# Reading a minibinder's interface with ribosomal protein uL24

The binder covers a set of strands and loops on large ribosomal subunit protein uL24 from Chlorobaculum tepidum, where arginines and lysines lie among phenylalanines, methionines and other nonpolar residues. It is a helical minibinder of 94 residues.

Target sequence: MKTGIKKVKLHVRKNDEVTVIAGNDKGKSGKVLKVFPQKGRVIVEGVNIRKRHMRPTQGMPQGAIIEREFPIHVSNVKKS

Starting binder sequence: HFRLRLDHKMAVAMANNEEVYDKAPEKVLGDGPMSKDEETVLSFLIWFQVLVEMFIKKNGRKPSVKEIKKIFDDIVAGNPDLYEESKEIVDRMN

Modelled complex:
Amino acid sequence: MKTGIKKVKLHVRKNDEVTVIAGNDKGKSGKVLKVFPQKGRVIVEGVNIRKRHMRPTQGMPQGAIIEREFPIHVSNVKKS
Amino acid sequence: HFRLRLDHKMAVAMANNEEVYDKAPEKVLGDGPMSKDEETVLSFLIWFQVLVEMFIKKNGRKPSVKEIKKIFDDIVAGNPDLYEESKEIVDRMN
Repeated sequence: MKTGIKKVKLHVRKNDEVTVIAGNDKGKSGKVLKVFPQKGRVIVEGVNIRKRHMRPTQGMPQGAIIEREFPIHVSNVKKS
Repeated sequence: HFRLRLDHKMAVAMANNEEVYDKAPEKVLGDGPMSKDEETVLSFLIWFQVLVEMFIKKNGRKPSVKEIKKIFDDIVAGNPDLYEESKEIVDRMN
């Protein structure tokens, strides 16, 4: 059965090179790592990076500082 | 419906099909600016994915079902407040 999931045609695809045109990362360029077509958002390499300090655990007794790109709206990027 | 918990079936699915947990953020994201609730749940999901990716880089293979469960336990233990808040938010969405 075909679902009723609405997919938005986006001007960018995974692996496209894009430039950020708005927000705190304006002027940065990077490769599209992931696209969320139903929500019109993308993850761009090197863009909107956030850090988290993880508490020590038995599996990770020293804790960790981890960082990762967070999604931005596709309207904030253009194909390079 | 999306649920923020790890049972045996989900662990097997994640061990065999990376896309299962890669698609979870899309179910949380709204249409407008990122809300606090969306940021909280997305943060948990992204950090879990980061730990899975670290495992793959370190070991040169995908984690087994047992290893996925261990990674989940580690992120829950390392981020207890984030986990509990994210679970509550997801339960409200359903």

All structures and binding effects here are computational predictions, with no experimental measurements behind them. Each variant makes one substitution in the baseline, the best binder so far, and is compared with it.

## 1. Glu39→Arg

Binder Glu39, in helix 3, forms a salt bridge with target Arg50. What is the binding consequence of Glu39→Arg?

Result: Greatly reduced predicted binding. No reliable bound arrangement emerges, probably because reversing the charge turns attraction to Arg50 into repulsion. Glu39 stays.

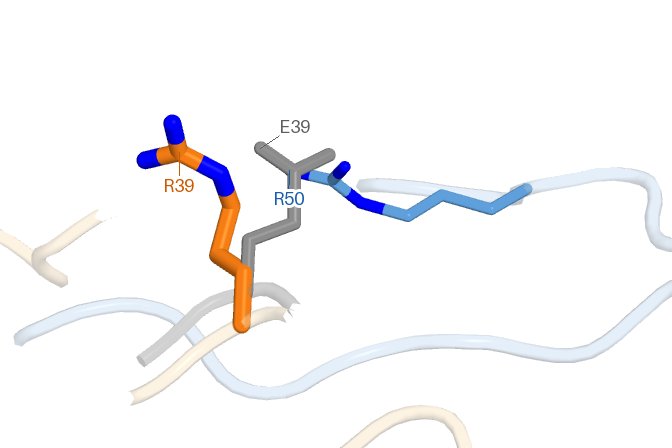
Glu39→Arg beside target Arg50, with the old side chain gray, the new one orange and target residues blue. Dashes in these pictures mark polar contacts in a single prediction; only those that persist from model to model count as bonds in the text.

## 2. Gly78→Ala

Binder Gly78, in helix 4, shares a backbone-to-backbone hydrogen bond with target Arg55. Does Gly78→Ala leave binding unchanged?

Result: Yes, predicted binding is essentially unchanged. Alanine keeps a backbone hydrogen bond to Arg55 and rests against target Met54, apparently for little gain. Gly78 stays.

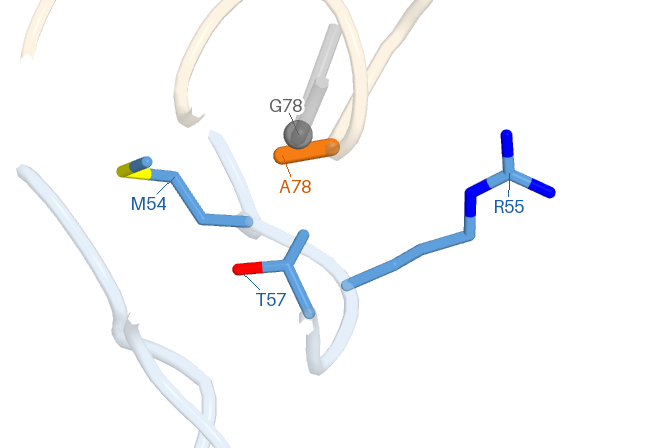
Gly78→Ala with target Met54, Arg55 and Thr57.

## 3. Leu82→His

Binder Leu82, in helix 5, only grazes target Arg52. Does Leu82→His hurt or help binding?

Result: It hurts badly in the prediction, leaving no dependable placement on the target. So faint a contact does not explain the loss, though leucine may support the binder's own fold. Leu82 stays.

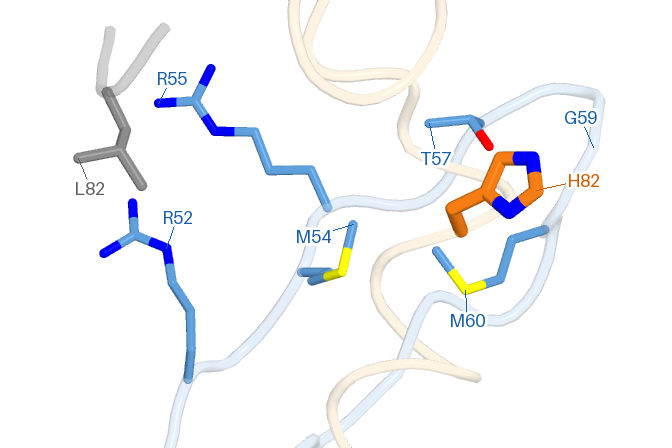
Leu82→His, overlaid on the baseline pose, with target residues including Arg52, Met54 and Arg55.

## 4. Trp47→Thr

Binder Trp47, in helix 3, lies against target Arg52 and Ile66. What does Trp47→Thr mean for binding?

Result: Enhanced predicted binding, and Thr47 enters the baseline. Threonine only brushes target Arg52, Met54 and Ile66. Since less contact serves better, the bulky indole ring may have been crowding the interface.

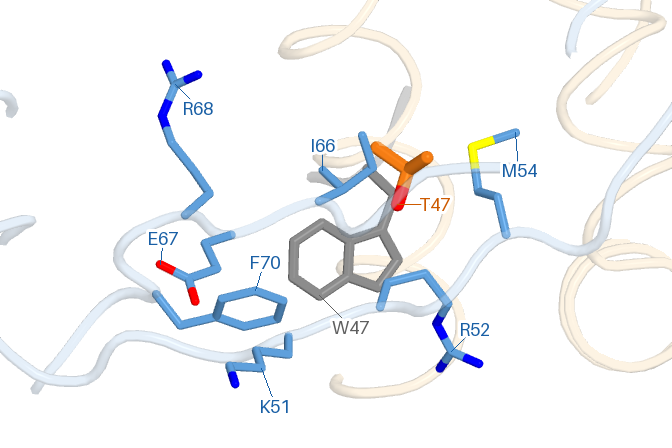
Trp47→Thr with target residues including Arg52, Met54 and Ile66.

## 5. Thr47→Arg

Binder Thr47 makes light contact with target Arg52, Met54 and Ile66. Does Thr47→Arg leave binding unchanged?

Result: No, predicted binding falls sharply, and the complex cannot be modelled with confidence. Arginine probably restores the crowding while bringing positive charge near Arg52. Thr47 stays.

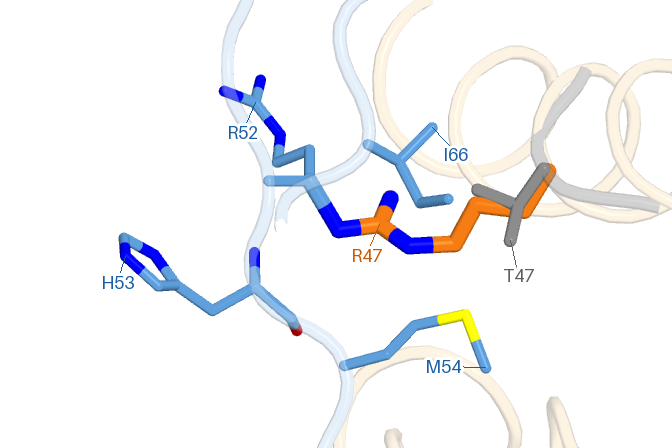
Thr47→Arg with target Arg52, His53, Met54 and Ile66.

## 6. Leu42→Arg

Binder Leu42, in helix 3, nestles against target Phe70 and Pro71. Does Leu42→Arg hurt or help?

Result: It hurts predicted binding severely, with no convincing bound position. The likely cost is burying a charge against a nonpolar patch. Leu42 stays.

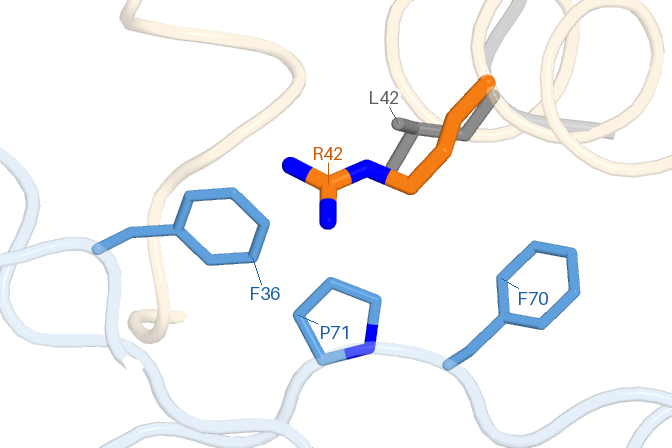
Leu42→Arg, overlaid on the baseline pose, with target Phe36, Phe70 and Pro71.

## 7. Val50→Lys

Binder Val50, in helix 3, touches target Ile66 and Arg68. How does Val50→Lys affect binding?

Result: Reduced predicted binding. Lysine touches both residues but puts its positive charge close to Arg68, a probable source of repulsion. Elsewhere, hydrogen bonds to target Arg52 and His53 appear while some packing against Arg52 and Thr57 goes. Val50 stays.

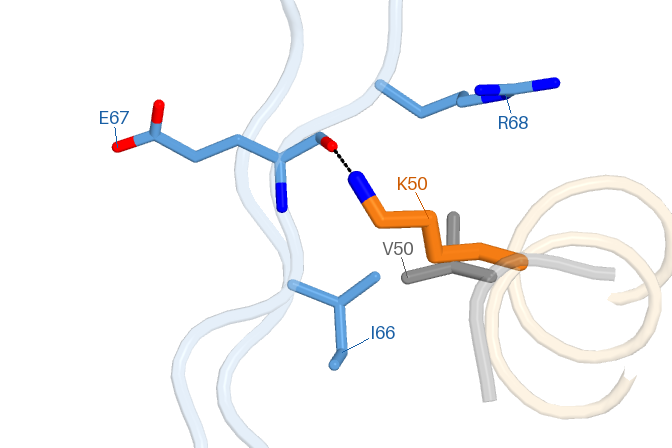
Val50→Lys with target Ile66, Glu67 and Arg68.

## 8. Leu82→Gln

In the current baseline, binder Leu82 rests against target Arg52. Does Leu82→Gln leave binding unchanged?

Result: No, predicted binding goes down. Glutamine still meets Arg52, but the binder shifts, gaining backbone hydrogen bonds to target Lys39 while losing one to Arg41, the Arg50 salt bridge and a Thr57 contact. Together with the histidine result, this suggests that a nonpolar side chain here helps seat the binder. Leu82 stays.

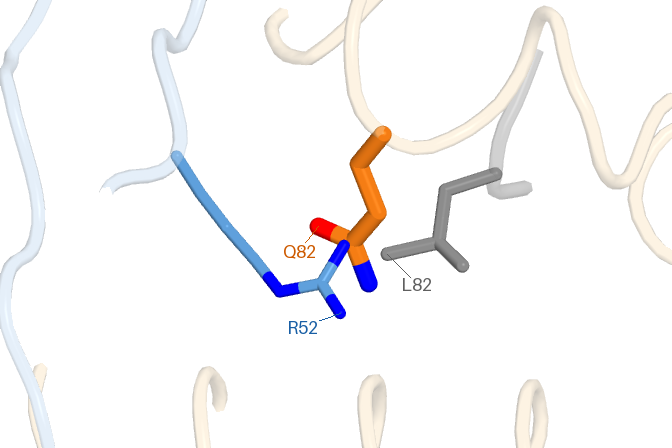
Leu82→Gln near target Arg52, with the baseline binder overlaid on the variant's pose.

## 9. Asn79→Asp

Binder Asn79, in the loop between helices 4 and 5, contacts target Arg52 and Met54. Does Asn79→Asp hurt or help?

Result: It helps predicted binding, and Asp79 joins the baseline. Aspartate forms a salt bridge with Arg52. The gain probably comes from adding a complementary charge with almost no change in size.

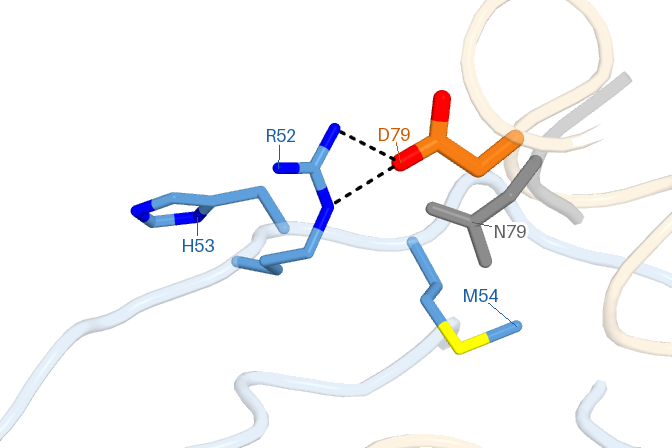
Asn79→Asp with target Arg52, His53 and Met54.

## 10. Ile75→Leu

Binder Ile75, in helix 4, leans on target Met54. What is the binding consequence of Ile75→Leu?

Result: Essentially unaltered predicted binding. Leucine keeps the contact, although neighbouring packing against target Thr57 and Gly59 is lost. Either isomer seems an adequate partner for methionine. Ile75 stays.

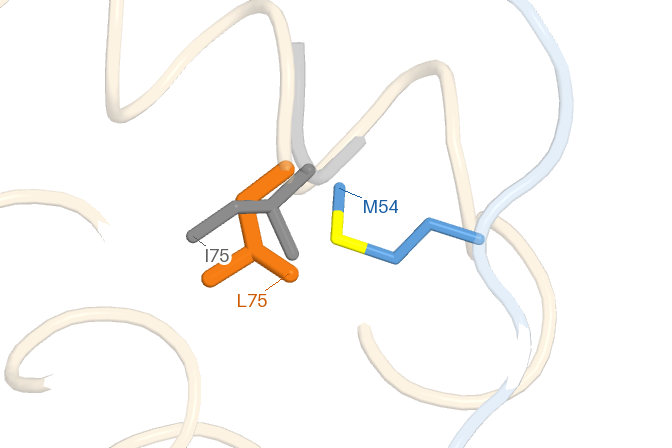
Ile75→Leu beside target Met54.

## 11. Ala77→Ser

Binder Ala77, in helix 4, sits against target Thr57. Does Ala77→Ser leave binding unchanged?

Result: Yes, computed binding is about the same. Serine only skims target Arg55 and Thr57, suggesting that the alanine contact contributes little. Ala77 stays.

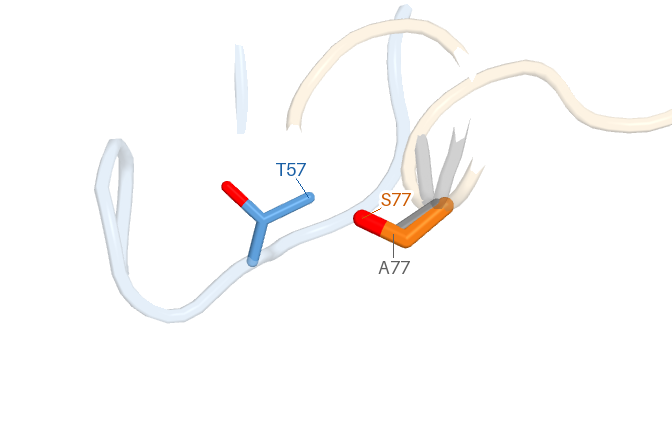
Ala77→Ser beside target Thr57.

## 12. Glu38→Gln

Binder Glu38, in helix 3, makes marginal contact with target Arg41. Does Glu38→Gln hurt or help?

Result: Neither, according to the prediction. Glutamine has no persistent target contact, and a charge so loosely engaged appears dispensable. Glu38 stays.

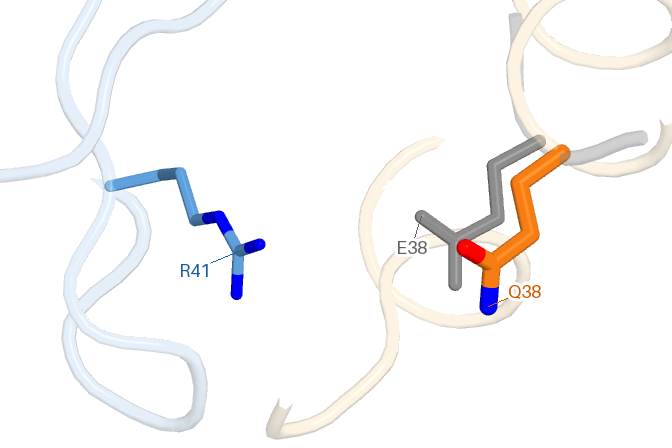
Glu38→Gln near target Arg41.

## 13. Asp79→Trp

Binder Asp79 forms the loop's salt bridge with target Arg52. What does Asp79→Trp mean for binding?

Result: Greatly reduced predicted binding. Tryptophan spreads across target Arg52, His53 and Met54, but that packing apparently cannot replace the charge pair, and its bulk may strain the loop. Asp79 stays.

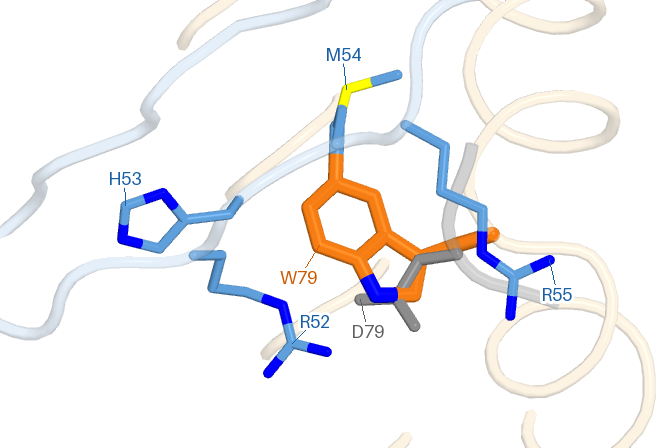
Asp79→Trp with target Arg52, His53, Met54 and Arg55.

## 14. Asp22→Tyr

Binder Asp22, in helix 2, lies against target Lys34 and forms a salt bridge with it. Does Asp22→Tyr leave binding unchanged?

Result: Yes, predicted binding holds roughly steady. The salt bridge goes, but tyrosine still lies against Lys34, and its broader surface may compensate. Asp22 stays.

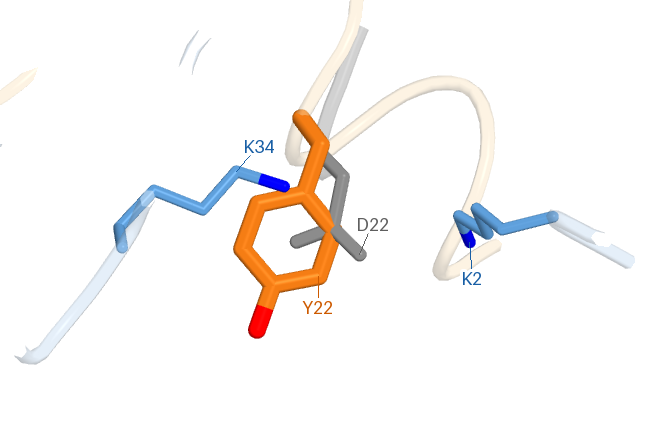
Asp22→Tyr with target Lys2 and Lys34.

## 15. Gly78→Ala

With Thr47 and Asp79 in the binder, its Gly78 still hydrogen-bonds to the backbone of target Arg55. Does Gly78→Ala hurt or help in this setting?

Result: Neither, as modelled. Alanine keeps a backbone bond to Arg55 and reaches target Met54. New hydrogen bonds to target Arg52 and Arg55 may offset packing lost at those residues and at Phe70. Gly78 stays.

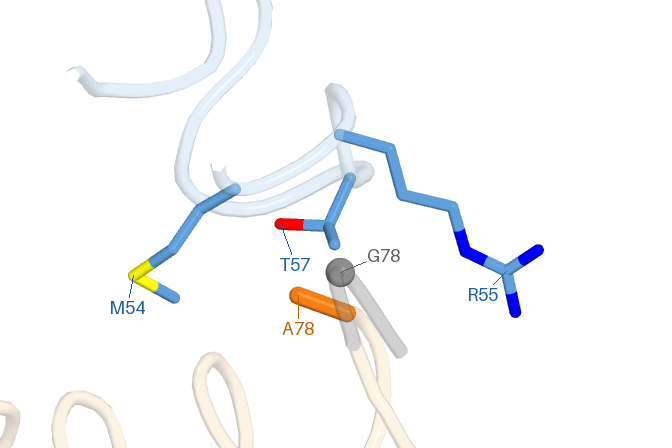
Gly78→Ala with target Met54, Arg55 and Thr57.

## 16. Pro25→Val

Binder Pro25, in helix 2, rests on target Phe36. How does Pro25→Val affect binding?

Result: Enhanced predicted binding, and Val25 enters the baseline. Valine keeps the Phe36 contact. Binder Glu18 gains a salt bridge with target Lys34, while binder Ser43 loses its packing against target Phe70. Proline cannot donate a backbone hydrogen bond, so replacing it may steady the helix while preserving a nonpolar contact.

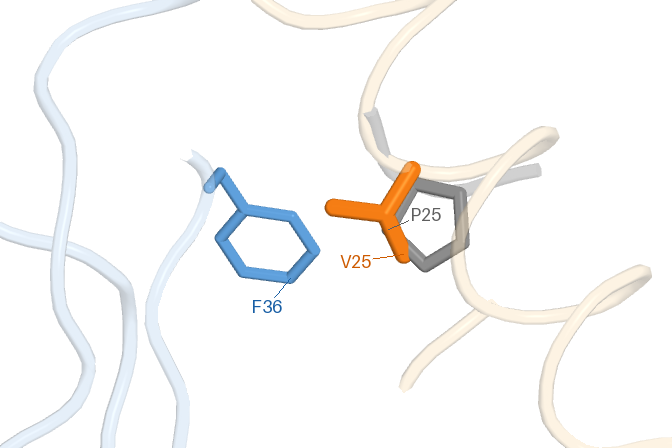
Pro25→Val beside target Phe36.

## 17. Ala77→Gly

Binder Ala77 still sits against target Thr57. Does Ala77→Gly leave binding unchanged?

Result: Yes, predicted binding is much the same. Glycine hardly reaches target Arg55 and Thr57. Elsewhere, binder Glu38 pairs with target Arg41, and binder Thr47 meets target Met54. As with serine, the alanine contact seems expendable. Ala77 stays.

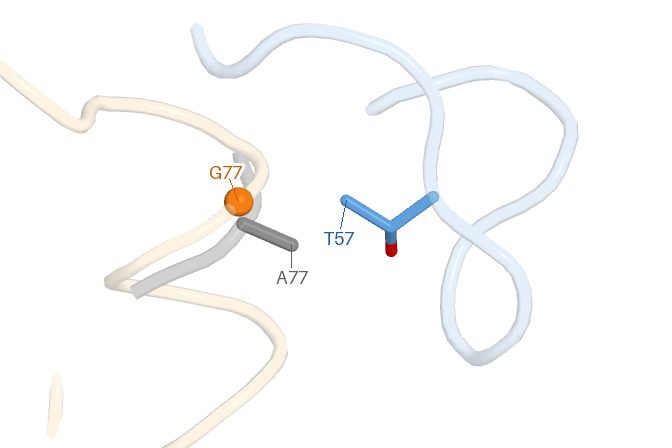
Ala77→Gly beside target Thr57.

## 18. Gly78→Ala

In the baseline carrying Val25, binder Gly78 retains its backbone bond to target Arg55. Does Gly78→Ala hurt or help here?

Result: Neither, by prediction. Alanine again touches target Met54 and bonds to Arg55. Other binder residues gain contacts with target Lys39 and Met54 and lose some with Met60 and Ile66. The methyl group appears tolerated without being useful. Gly78 stays.

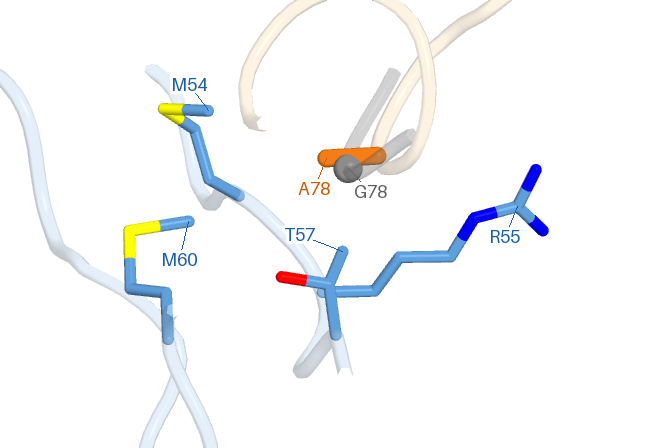
Gly78→Ala with target Met54, Arg55, Thr57 and Met60.

## 19. Leu42→Phe

Binder Leu42 covers target Phe70 and Pro71. What is the binding consequence of Leu42→Phe?

Result: Reduced predicted binding. Phenylalanine keeps both contacts, binder Met34 reaches target Pro71, and binder Asp22 loses its packing against target Lys34. These changes do not clearly explain the decline, but the rigid ring may fit less well than leucine. Leu42 stays.

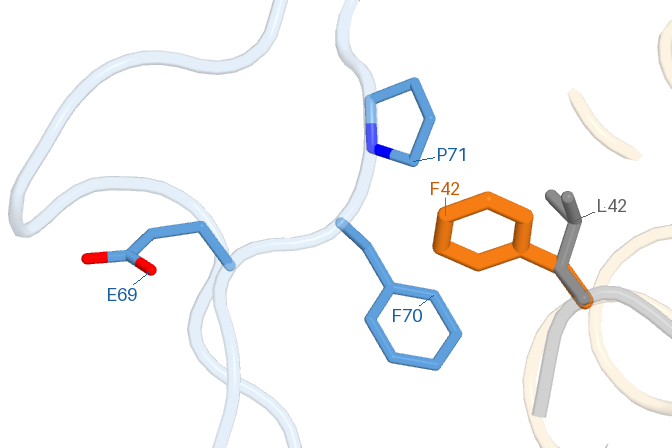
Leu42→Phe with target Glu69, Phe70 and Pro71.

## The resulting design

The best design carries Pro25→Val, Trp47→Thr and Asn79→Asp. Its interface is modelled with confidence, and it is predicted to bind far better than the start.

Final sequence: HFRLRLDHKMAVAMANNEEVYDKAVEKVLGDGPMSKDEETVLSFLITFQVLVEMFIKKNGRKPSVKEIKKIFDDIVAGDPDLYEESKEIVDRMN

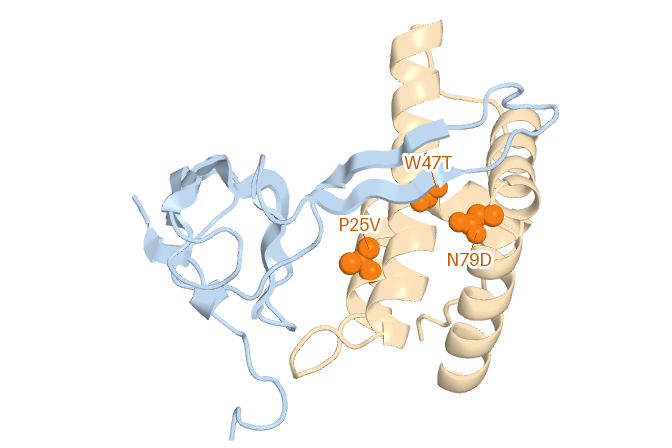
The whole final complex, with the target pale blue, the binder pale orange and side chains that differ from the start as orange spheres.

## What this target wants from a binder

The predictions favor acidic side chains facing the target's arginines, especially binder Glu39 at Arg50 and binder Asp79 at Arg52. Binder Glu53 also pairs with target Arg68, and binder Glu18 with target Lys34, though neither is tested by substitution. The binder's charges at positions 22 and 38 appear individually dispensable.

Nonpolar contacts are best served in these models by moderately sized aliphatic binder residues: Val25 on target Phe36, Leu42 on target Phe70 and Pro71, Val50 on target Ile66 and Arg68, and Leu82 beside target Arg52. Small threonine is preferred at binder position 47. Backbone hydrogen bonds to target Lys39, Arg41 and Arg55 complete the interface, while binder positions 75, 77 and 78 tolerate conservative changes.

The predictions argue against giving the binder a positive charge at 39, 42, 47 or 50, a large aromatic ring at 42, 47 or 79, a polar replacement at 82, or a proline at 25.